User: The target is an SDR family NAD(P)-dependent oxidoreductase from Eubacteriales, possibly one domain of it, and the binder is an antibody Fv. Residues are numbered sequentially along each chain shown.
Target sequence: MFPPVHLNEKKLRSKLQEKTILITGASFGIGEKLTYLLADMKIHLILVARTEEKLLTMKREIEKKVAKVSVFQADLRNSEEIKELLKR
Starting Fv: VH: QVQLVQSGAEVKKPGSSVKVSCKASGGTFSNSIISWVRQAPGQGLEWMGGIILILGLKNYAQKFQGRVTITADESTSTAYMELSSLRSEDTAVYYCARREVEVLGFIIILQPDSMIWGQGTTVTVSS VL: QSALTQPASVSASPGQSITISCTGTSSDIGYNFYLSWYQQHPGKAPKLLIFDVSKRASGVSHRFSGSKSGNTASLTISGLQAEDEADYYCSSDQQFFEYVFGTGTKVTVL
All structures here are computed models, and whether an edit helps or hurts binding is likewise a computed judgement, not a measurement. The first design makes three edits in CDR-H3: H:G105D, H:I109T and H:L110Y. How does it fare?

Reply: Predicted binding is sharply reduced, so the starting Fv stays the incumbent. There, H:Ile109 lies against the target's Leu16, Lys19 and Ile21, while H:Leu110 contacts the target's Thr20 and pairs with it through a backbone hydrogen bond. H:Gly105 has no steady target contact. With the edits, the model no longer places the antibody dependably, so the new side chains' contacts can't be read. Swapping greasy H:Ile109 for a smaller, polar threonine may contribute, but the three edits can't be separated.

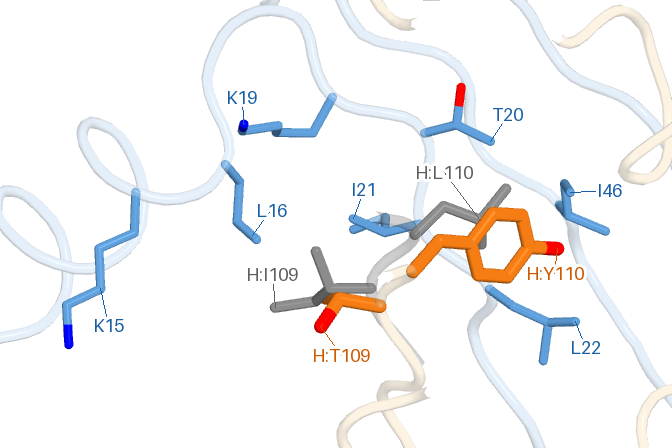
Close-up of H:I109T and H:L110Y, with the old side chains in gray, the new ones in orange and the target's residues, including Lys15, Leu16, Thr20 and Ile21, in blue. Dashes in these pictures mark polar contacts in a single prediction; the text follows the consensus of the predictions, so the two can differ.

User: Next, H:I109M in CDR-H3 comes together with L:F33K in CDR-L1. What happens?

Reply: Predicted affinity decreases, and the starting Fv remains the incumbent. H:Met109 still touches the target's Lys19 and Ile21 but trades Leu16 for Lys15. L:Phe33 sat against the target's Lys42; L:Lys33 turns to the target's Glu18 and hydrogen-bonds to its backbone. The pose shifts too: H:Phe106 loses the target's Ile23 and Leu34, and H:Leu110 loses Thr20, while H:Ile107 gains Leu16, L:Phe96 gains Thr20 and L:Phe97 gains Phe72. The looser hydrophobic packing around CDR-H3 is a possible cause, though neither edit can be blamed alone.

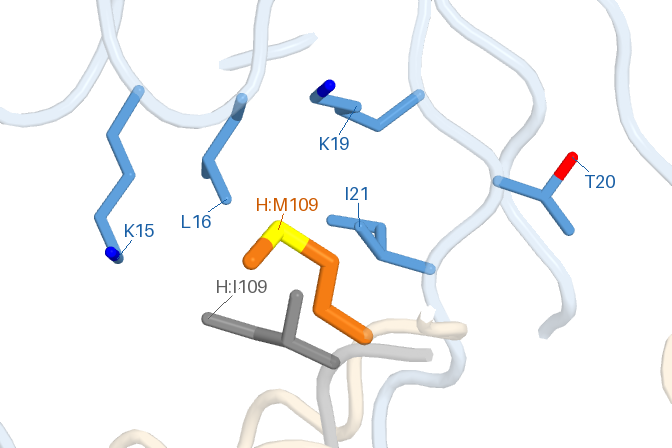
Close-up of H:I109M beside the target's Lys15, Leu16, Lys19, Thr20 and Ile21.

User: Then take H:L55I in CDR-H2 with H:F106Y in CDR-H3, again on the starting Fv.

Reply: Predicted binding is essentially unchanged, and neither edit is kept. H:Ile55 contacts the target's Leu76 where H:Leu55 contacted Leu22. H:Phe106 lies among the target's Ile23, Ile30, Gly31 and Leu34; H:Tyr106 keeps only Ile30 from that group. The backbone hydrogen bonds between position 106 and the target's Thr24 survive, however, and H:Ile107 gains Leu16 as the pose shifts. Those retained backbone bonds may help offset the lost packing.

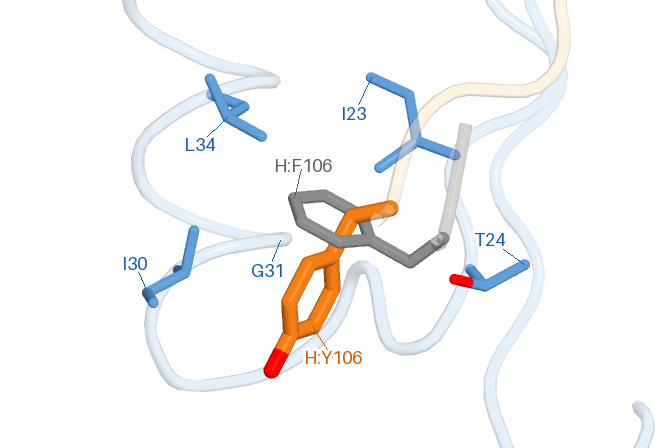
Close-up of H:F106Y with the target's Ile23, Thr24, Ile30, Gly31 and Leu34.

User: What does the single edit L:Q95D, in CDR-L3, do?

Reply: Predicted binding is improved, and L:Asp95 is carried forward in the new incumbent. L:Gln95 makes only marginal contact with the target's His44 and Ser70. L:Asp95 settles against Ser70 and hydrogen-bonds to it. As this is the only edit, the gain belongs to it; a likely reason is that the acidic side chain finds a polar partner the glutamine didn't use.

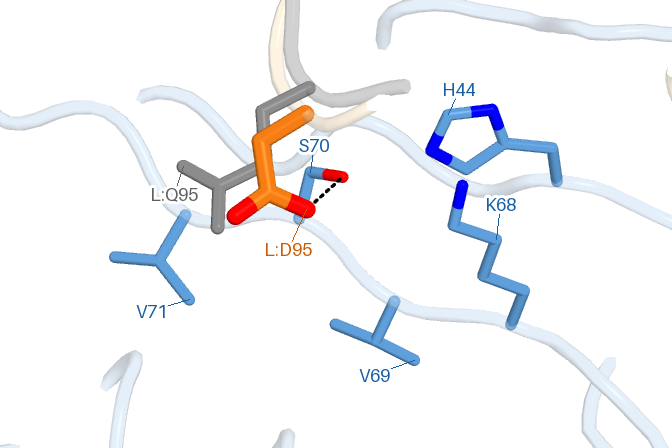
Close-up of L:Q95D near the target's His44, Lys68, Val69, Ser70 and Val71.

User: On that incumbent, L:G30R in CDR-L1 is paired with L:Q94G in CDR-L3. Better or worse?

Reply: Better: predicted affinity increases, and both edits join L:Asp95 in the incumbent. Yet neither position has a steady target contact, before or after. L:Gln94 only grazes the target's His44 and Lys68, and L:Gly94 keeps just the slight touch on His44. The visible changes are elsewhere. L:Phe33 gains the target's Glu18, L:Tyr34 moves its hydrogen bond from the backbone of His44 to that of Thr20, and H:Leu57 loses Leu76. These contacts don't clearly explain the gain, nor show which edit matters.

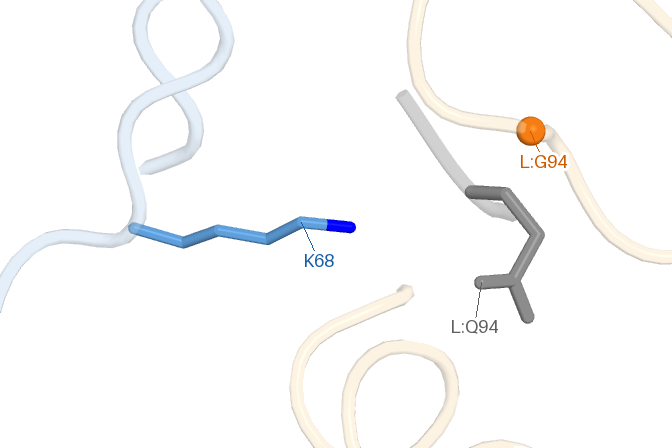
Close-up of L:Q94G with the target's Lys68.

User: And H:L57M, alone in CDR-H2?

Reply: It leaves predicted binding about where it was, so H:Leu57 stays. The leucine rests on the target's Phe72; the methionine keeps that contact and adds Leu22 and Val48. Both side chains are hydrophobic and suit this greasy patch, which may be why the extra contacts bring no predicted gain.

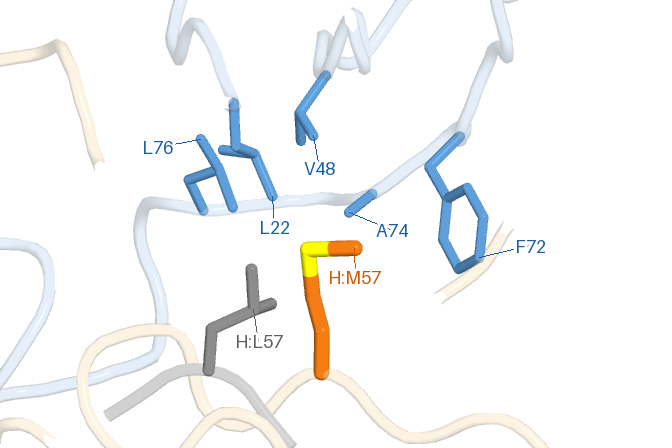
Close-up of H:L57M with the target's Leu22, Val48, Phe72, Ala74 and Leu76.

User: Now H:L110I in CDR-H3 is combined with L:Y31F in CDR-L1.

Reply: There is no real change in predicted affinity, and the incumbent stands. H:Ile110 keeps both the packing and the backbone hydrogen bond to the target's Thr20, and L:Phe31 still lies against the target's Lys68, as L:Tyr31 did. Around them, L:Tyr34 returns its hydrogen bond to the backbone of His44 and L:Phe96 gains Ile46, while H:Asn59 loses Phe72 and L:Phe33 loses Glu18. Both edits are conservative in size and character, which probably explains the flat result.

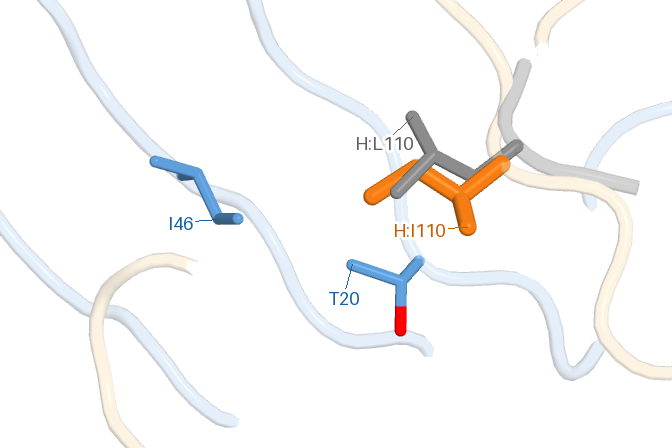
Close-up of H:L110I with the target's Thr20 and Ile46.

User: Three edits follow: H:L104F in CDR-H3, L:Y31L in CDR-L1 and L:D95F in CDR-L3.

Reply: Predicted binding is reduced, and none of them is kept. In the incumbent, H:Leu104 touches the target's Lys15, L:Tyr31 touches Lys68, and L:Asp95 forms a salt bridge with Lys68 while resting on Ser70. H:Phe104 and L:Leu31 have no steady contact, and L:Phe95 keeps only Ser70. Nearby, L:Phe96 loses Ser70 and Val71. Losing the contacts with both lysines at once may be what costs the design, but the shares of the three edits are unknown.

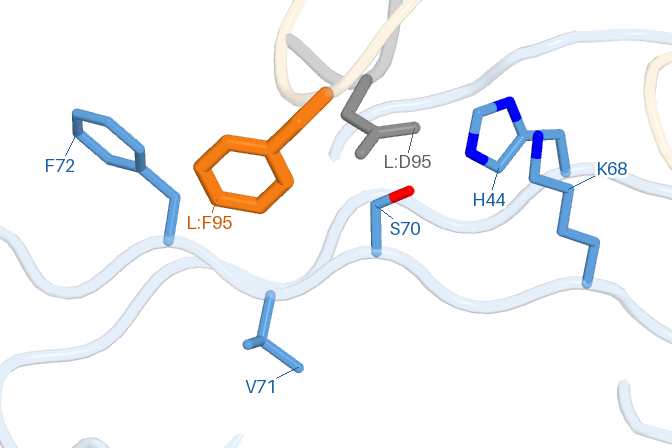
Close-up of L:D95F with the target's His44, Lys68, Ser70, Val71 and Phe72.

User: What about L:F97D on its own, also in CDR-L3?

Reply: Predicted affinity holds steady, and L:Phe97 is retained. The phenylalanine only brushes the target's Ile46, and the aspartate has no steady contact at all. The model also loses the salt bridge from L:Asp95 to Lys68 and the contacts of L:Phe96 with Ser70 and Val71. That the ranking survives suggests L:Phe97 contributes little in this pose; why the other losses don't show is not clear from the contacts.

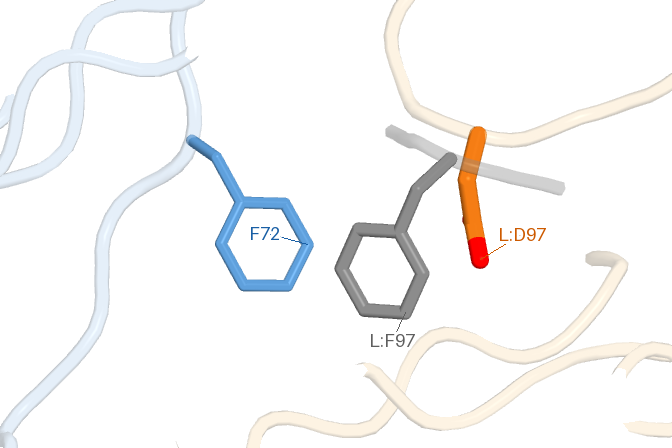
Close-up of L:F97D with the target's Phe72.

User: Back in CDR-H2, H:L57F is tried alone.

Reply: Again predicted binding is unchanged, and leucine remains. H:Phe57 covers more of the target, touching Val48, Phe72, Ala74 and Leu76 where the leucine meets Phe72. H:Ile54 also gains Leu85, and L:Phe96 gains Ile46. Against that, H:Asn59 loses Phe72, and L:Phe96 loses Ser70 and Val71. The larger ring's gains may simply be balanced by those losses.

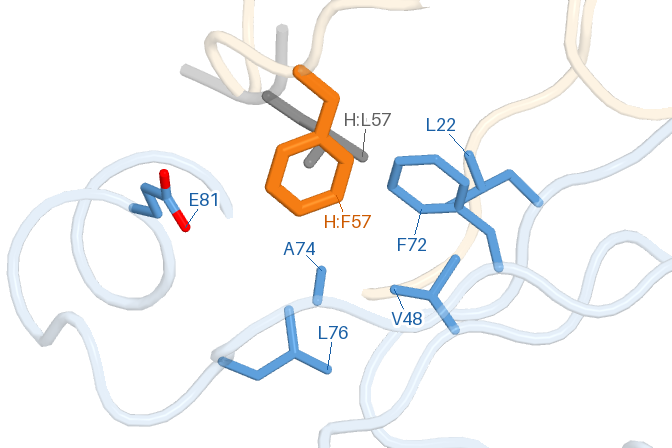
Close-up of H:L57F with the target's Leu22, Val48, Phe72, Ala74, Leu76 and Glu81.

User: How does H:L110S in CDR-H3 fare when joined by L:F96Y in CDR-L3?

Reply: Poorly: predicted affinity decreases, and the incumbent is kept. H:Ser110 loses the packing and the backbone hydrogen bond that H:Leu110 has with the target's Thr20. L:Tyr96 keeps the phenylalanine's contacts with Ser70, Val71 and Phe72. Elsewhere, H:Leu55 gains Leu76 and L:Phe97 gains Leu22 and Ile46, while L:Phe33 loses Ile43. The small, polar serine is the likelier culprit, since its contacts are the ones that vanish, but the pairing leaves some doubt.

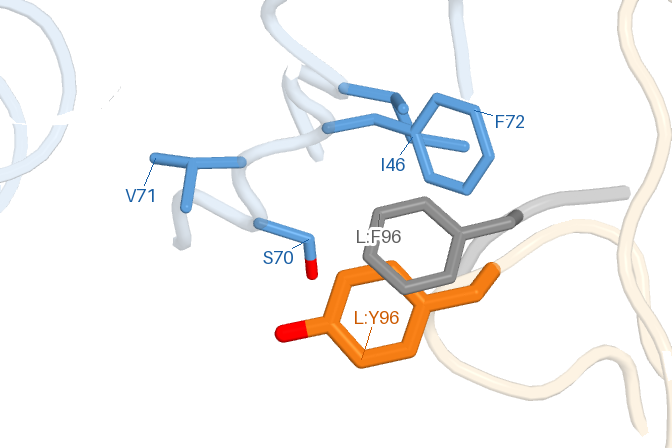
Close-up of L:F96Y with the target's Ile46, Ser70, Val71 and Phe72.

User: The next design has H:F106W and H:I107P in CDR-H3, plus L:D95N in CDR-L3.

Reply: Predicted binding is sharply reduced, and nothing is carried forward. In the incumbent, H:Phe106 sits among the target's Ile23, Ile30, Gly31 and Leu34 and holds Thr24 through its backbone; H:Ile107 covers Ile21 and Leu34; L:Asp95 bridges to Lys68 and rests on Ser70. The edited model has no trustworthy placement, so the new contacts can't be judged. Rigid proline beside bulky tryptophan may upset the CDR-H3 loop, though the design doesn't isolate any edit.

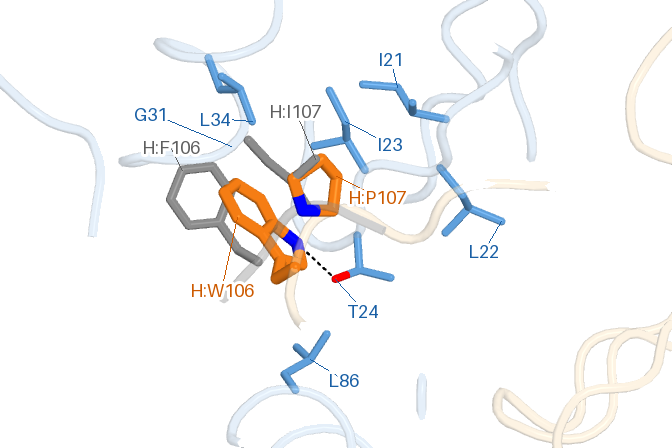
Close-up of H:F106W and H:I107P with target residues including Ile21, Leu22, Ile23, Thr24, Gly31 and Leu34.

User: H:K58P in CDR-H2 is then tried with H:L110I in CDR-H3.

Reply: Predicted affinity is about the same, so the incumbent keeps H:Lys58 and H:Leu110. Lysine and proline at position 58 both make only faint contact with the target's Phe72. H:Ile110 once more preserves the packing and backbone hydrogen bond at Thr20. In this pose the lysine's charge seems to have little work to do, which would fit the neutral result.

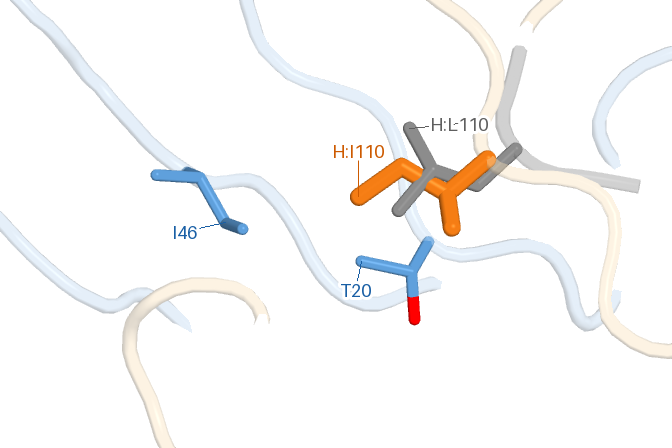
Close-up of H:L110I with the target's Thr20 and Ile46.

User: Does H:L104Y, a lone edit in CDR-H3, change anything?

Reply: Not in the ranking: predicted binding is unchanged and H:Leu104 stays. The contact itself does move. The leucine touches the target's Lys15, whereas the tyrosine lies against the target's Phe2. One modest contact replaces another, with an aromatic ring now meeting an aromatic ring, and that exchange may be why the prediction stays level.

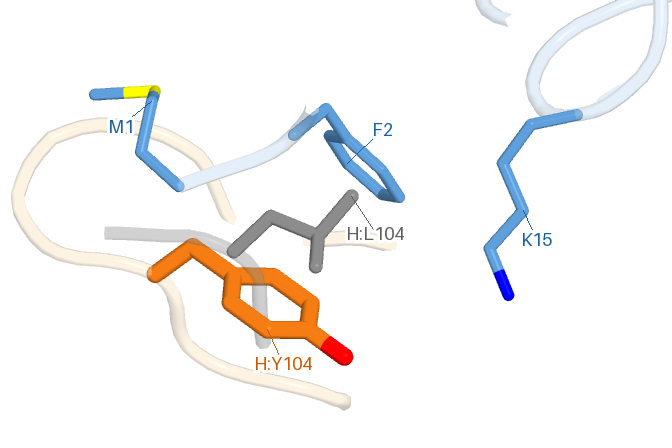
Close-up of H:L104Y with the target's Met1, Phe2 and Lys15.

User: Three light-chain edits come together next: L:Y34P in CDR-L1, with L:D95N and L:F96L in CDR-L3.

Reply: Predicted affinity neither rises nor falls appreciably, and the incumbent is retained. L:Pro34 keeps only a trace of contact with the target's Thr20, losing the tyrosine's hydrogen bond to its backbone and the contact with Lys19. L:Asn95 gives up the salt bridge with Lys68 but stays on Ser70 and hydrogen-bonds to the backbone of Val71. L:Leu96 trades Ser70 and Val71 for Leu22 and Ile46, keeping Phe72. H:Ile54 gains Leu85, and L:Arg30 reaches Glu63, hydrogen-bonding to its backbone. These new contacts may compensate for the lost ones.

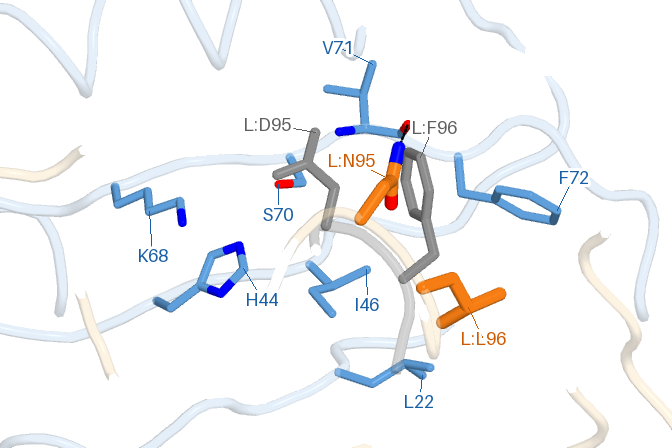
Close-up of L:D95N and L:F96L with target residues including Leu22, Ile46, Lys68, Ser70, Val71 and Phe72.

User: Now H:F106Q and H:I108V in CDR-H3 are made with L:F96N in CDR-L3.

Reply: Predicted binding is improved, and all three edits enter the new incumbent. H:Gln106 drops the phenylalanine's hydrophobic contacts but keeps the backbone hydrogen bonds to the target's Thr24, and its side chain adds one to that residue's backbone. H:Val108 preserves the isoleucine's packing and backbone pairing with Leu22. L:Asn96 gives up Ser70, stays on Phe72 and hydrogen-bonds to the backbone of Val71. Elsewhere, H:Ile51 gains Leu86, and H:Lys58 hydrogen-bonds to the backbones of Leu85 and Arg88. The added polar contacts plausibly help, but the credit is shared.

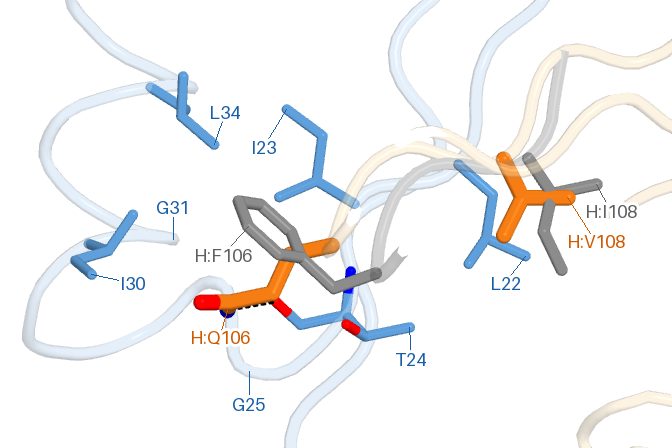
Close-up of H:F106Q and H:I108V with target residues including Leu22, Ile23, Thr24, Ile30, Gly31 and Leu34.

User: On this incumbent, what does H:L57P in CDR-H2 do?

Reply: Predicted binding stays level, so H:Leu57 is kept. The leucine contacts the target's Val48 and Phe72; the proline holds Phe72 and adds Ala74 and Leu76. H:Ser30 gains Leu85, and the backbones of H:Leu53 and H:Ile54 hydrogen-bond to Arg77. In return, H:Ile51 loses Leu86 and H:Lys58 loses both its hydrogen bonds. Gains and losses appear to cancel.

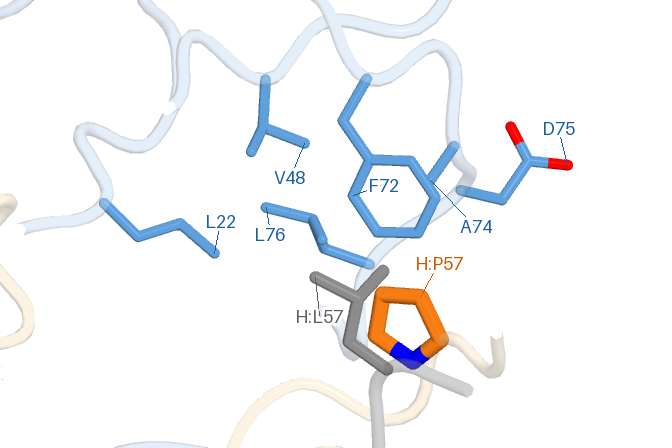
Close-up of H:L57P with the target's Leu22, Val48, Phe72, Ala74, Asp75 and Leu76.

User: Which design is the overall best, and how does it compare with the start?

Reply: It is the incumbent holding L:Q95D, L:G30R, L:Q94G, H:F106Q, H:I108V and L:F96N. Its predicted binding is greatly improved over the starting Fv, and its modelled interface is confident.
Best design: VH: QVQLVQSGAEVKKPGSSVKVSCKASGGTFSNSIISWVRQAPGQGLEWMGGIILILGLKNYAQKFQGRVTITADESTSTAYMELSSLRSEDTAVYYCARREVEVLGQIVILQPDSMIWGQGTTVTVSS VL: QSALTQPASVSASPGQSITISCTGTSSDIRYNFYLSWYQQHPGKAPKLLIFDVSKRASGVSHRFSGSKSGNTASLTISGLQAEDEADYYCSSDGDNFEYVFGTGTKVTVL

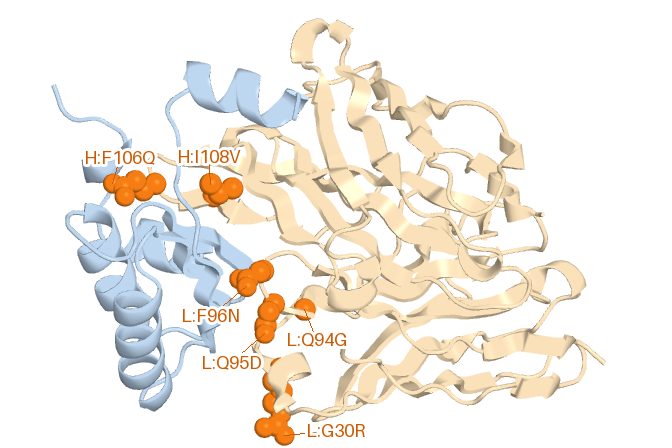
The whole final complex, with the target in pale blue, the binder in pale orange and the side chains that differ from the start as orange spheres.

User: What, then, does this target want from a binder?

Reply: The predictions favor a CDR-H3 that runs along the target's Thr20, Leu22 and Thr24, held by backbone hydrogen bonds from H:Leu110, H:Val108 and H:Gln106. Positions 107 and 109 call for hydrophobic side chains, facing Leu16, Ile21 and, for 107, Leu34. Both designs that replace H:Ile109 do worse, though always with other edits. At 110, isoleucine is tolerated, while serine and tyrosine appear only in designs that lose ground. Position 106 accepts tyrosine, and glutamine belongs to an improved set. H:Glu102 forms a salt bridge with Lys15 in the final model, but it is never varied.

In CDR-L3, the clearest single lesson is L:Asp95, which suits Ser70 and Lys68. Asparagine is tolerated there in one combination, so the charge may not be essential; phenylalanine appears only in a weaker design. L:Asn96 gives a polar link to Val71 as part of an improved set.

CDR-H2 is more forgiving. Leucine, methionine, phenylalanine and proline at 57 all rank alike against the patch around Phe72, so extra contact there isn't worth chasing. H:Lys58 bonds to the target's Leu85 and Arg88 in the final model, but its own value is untested in that pose.

What the predictions advise against is proline at 107 together with tryptophan at 106, polar or much smaller side chains at 109 and 110, and stripping away contacts with Lys15 and Lys68 together. Most of these warnings come from combined edits, so single changes would be needed to confirm them.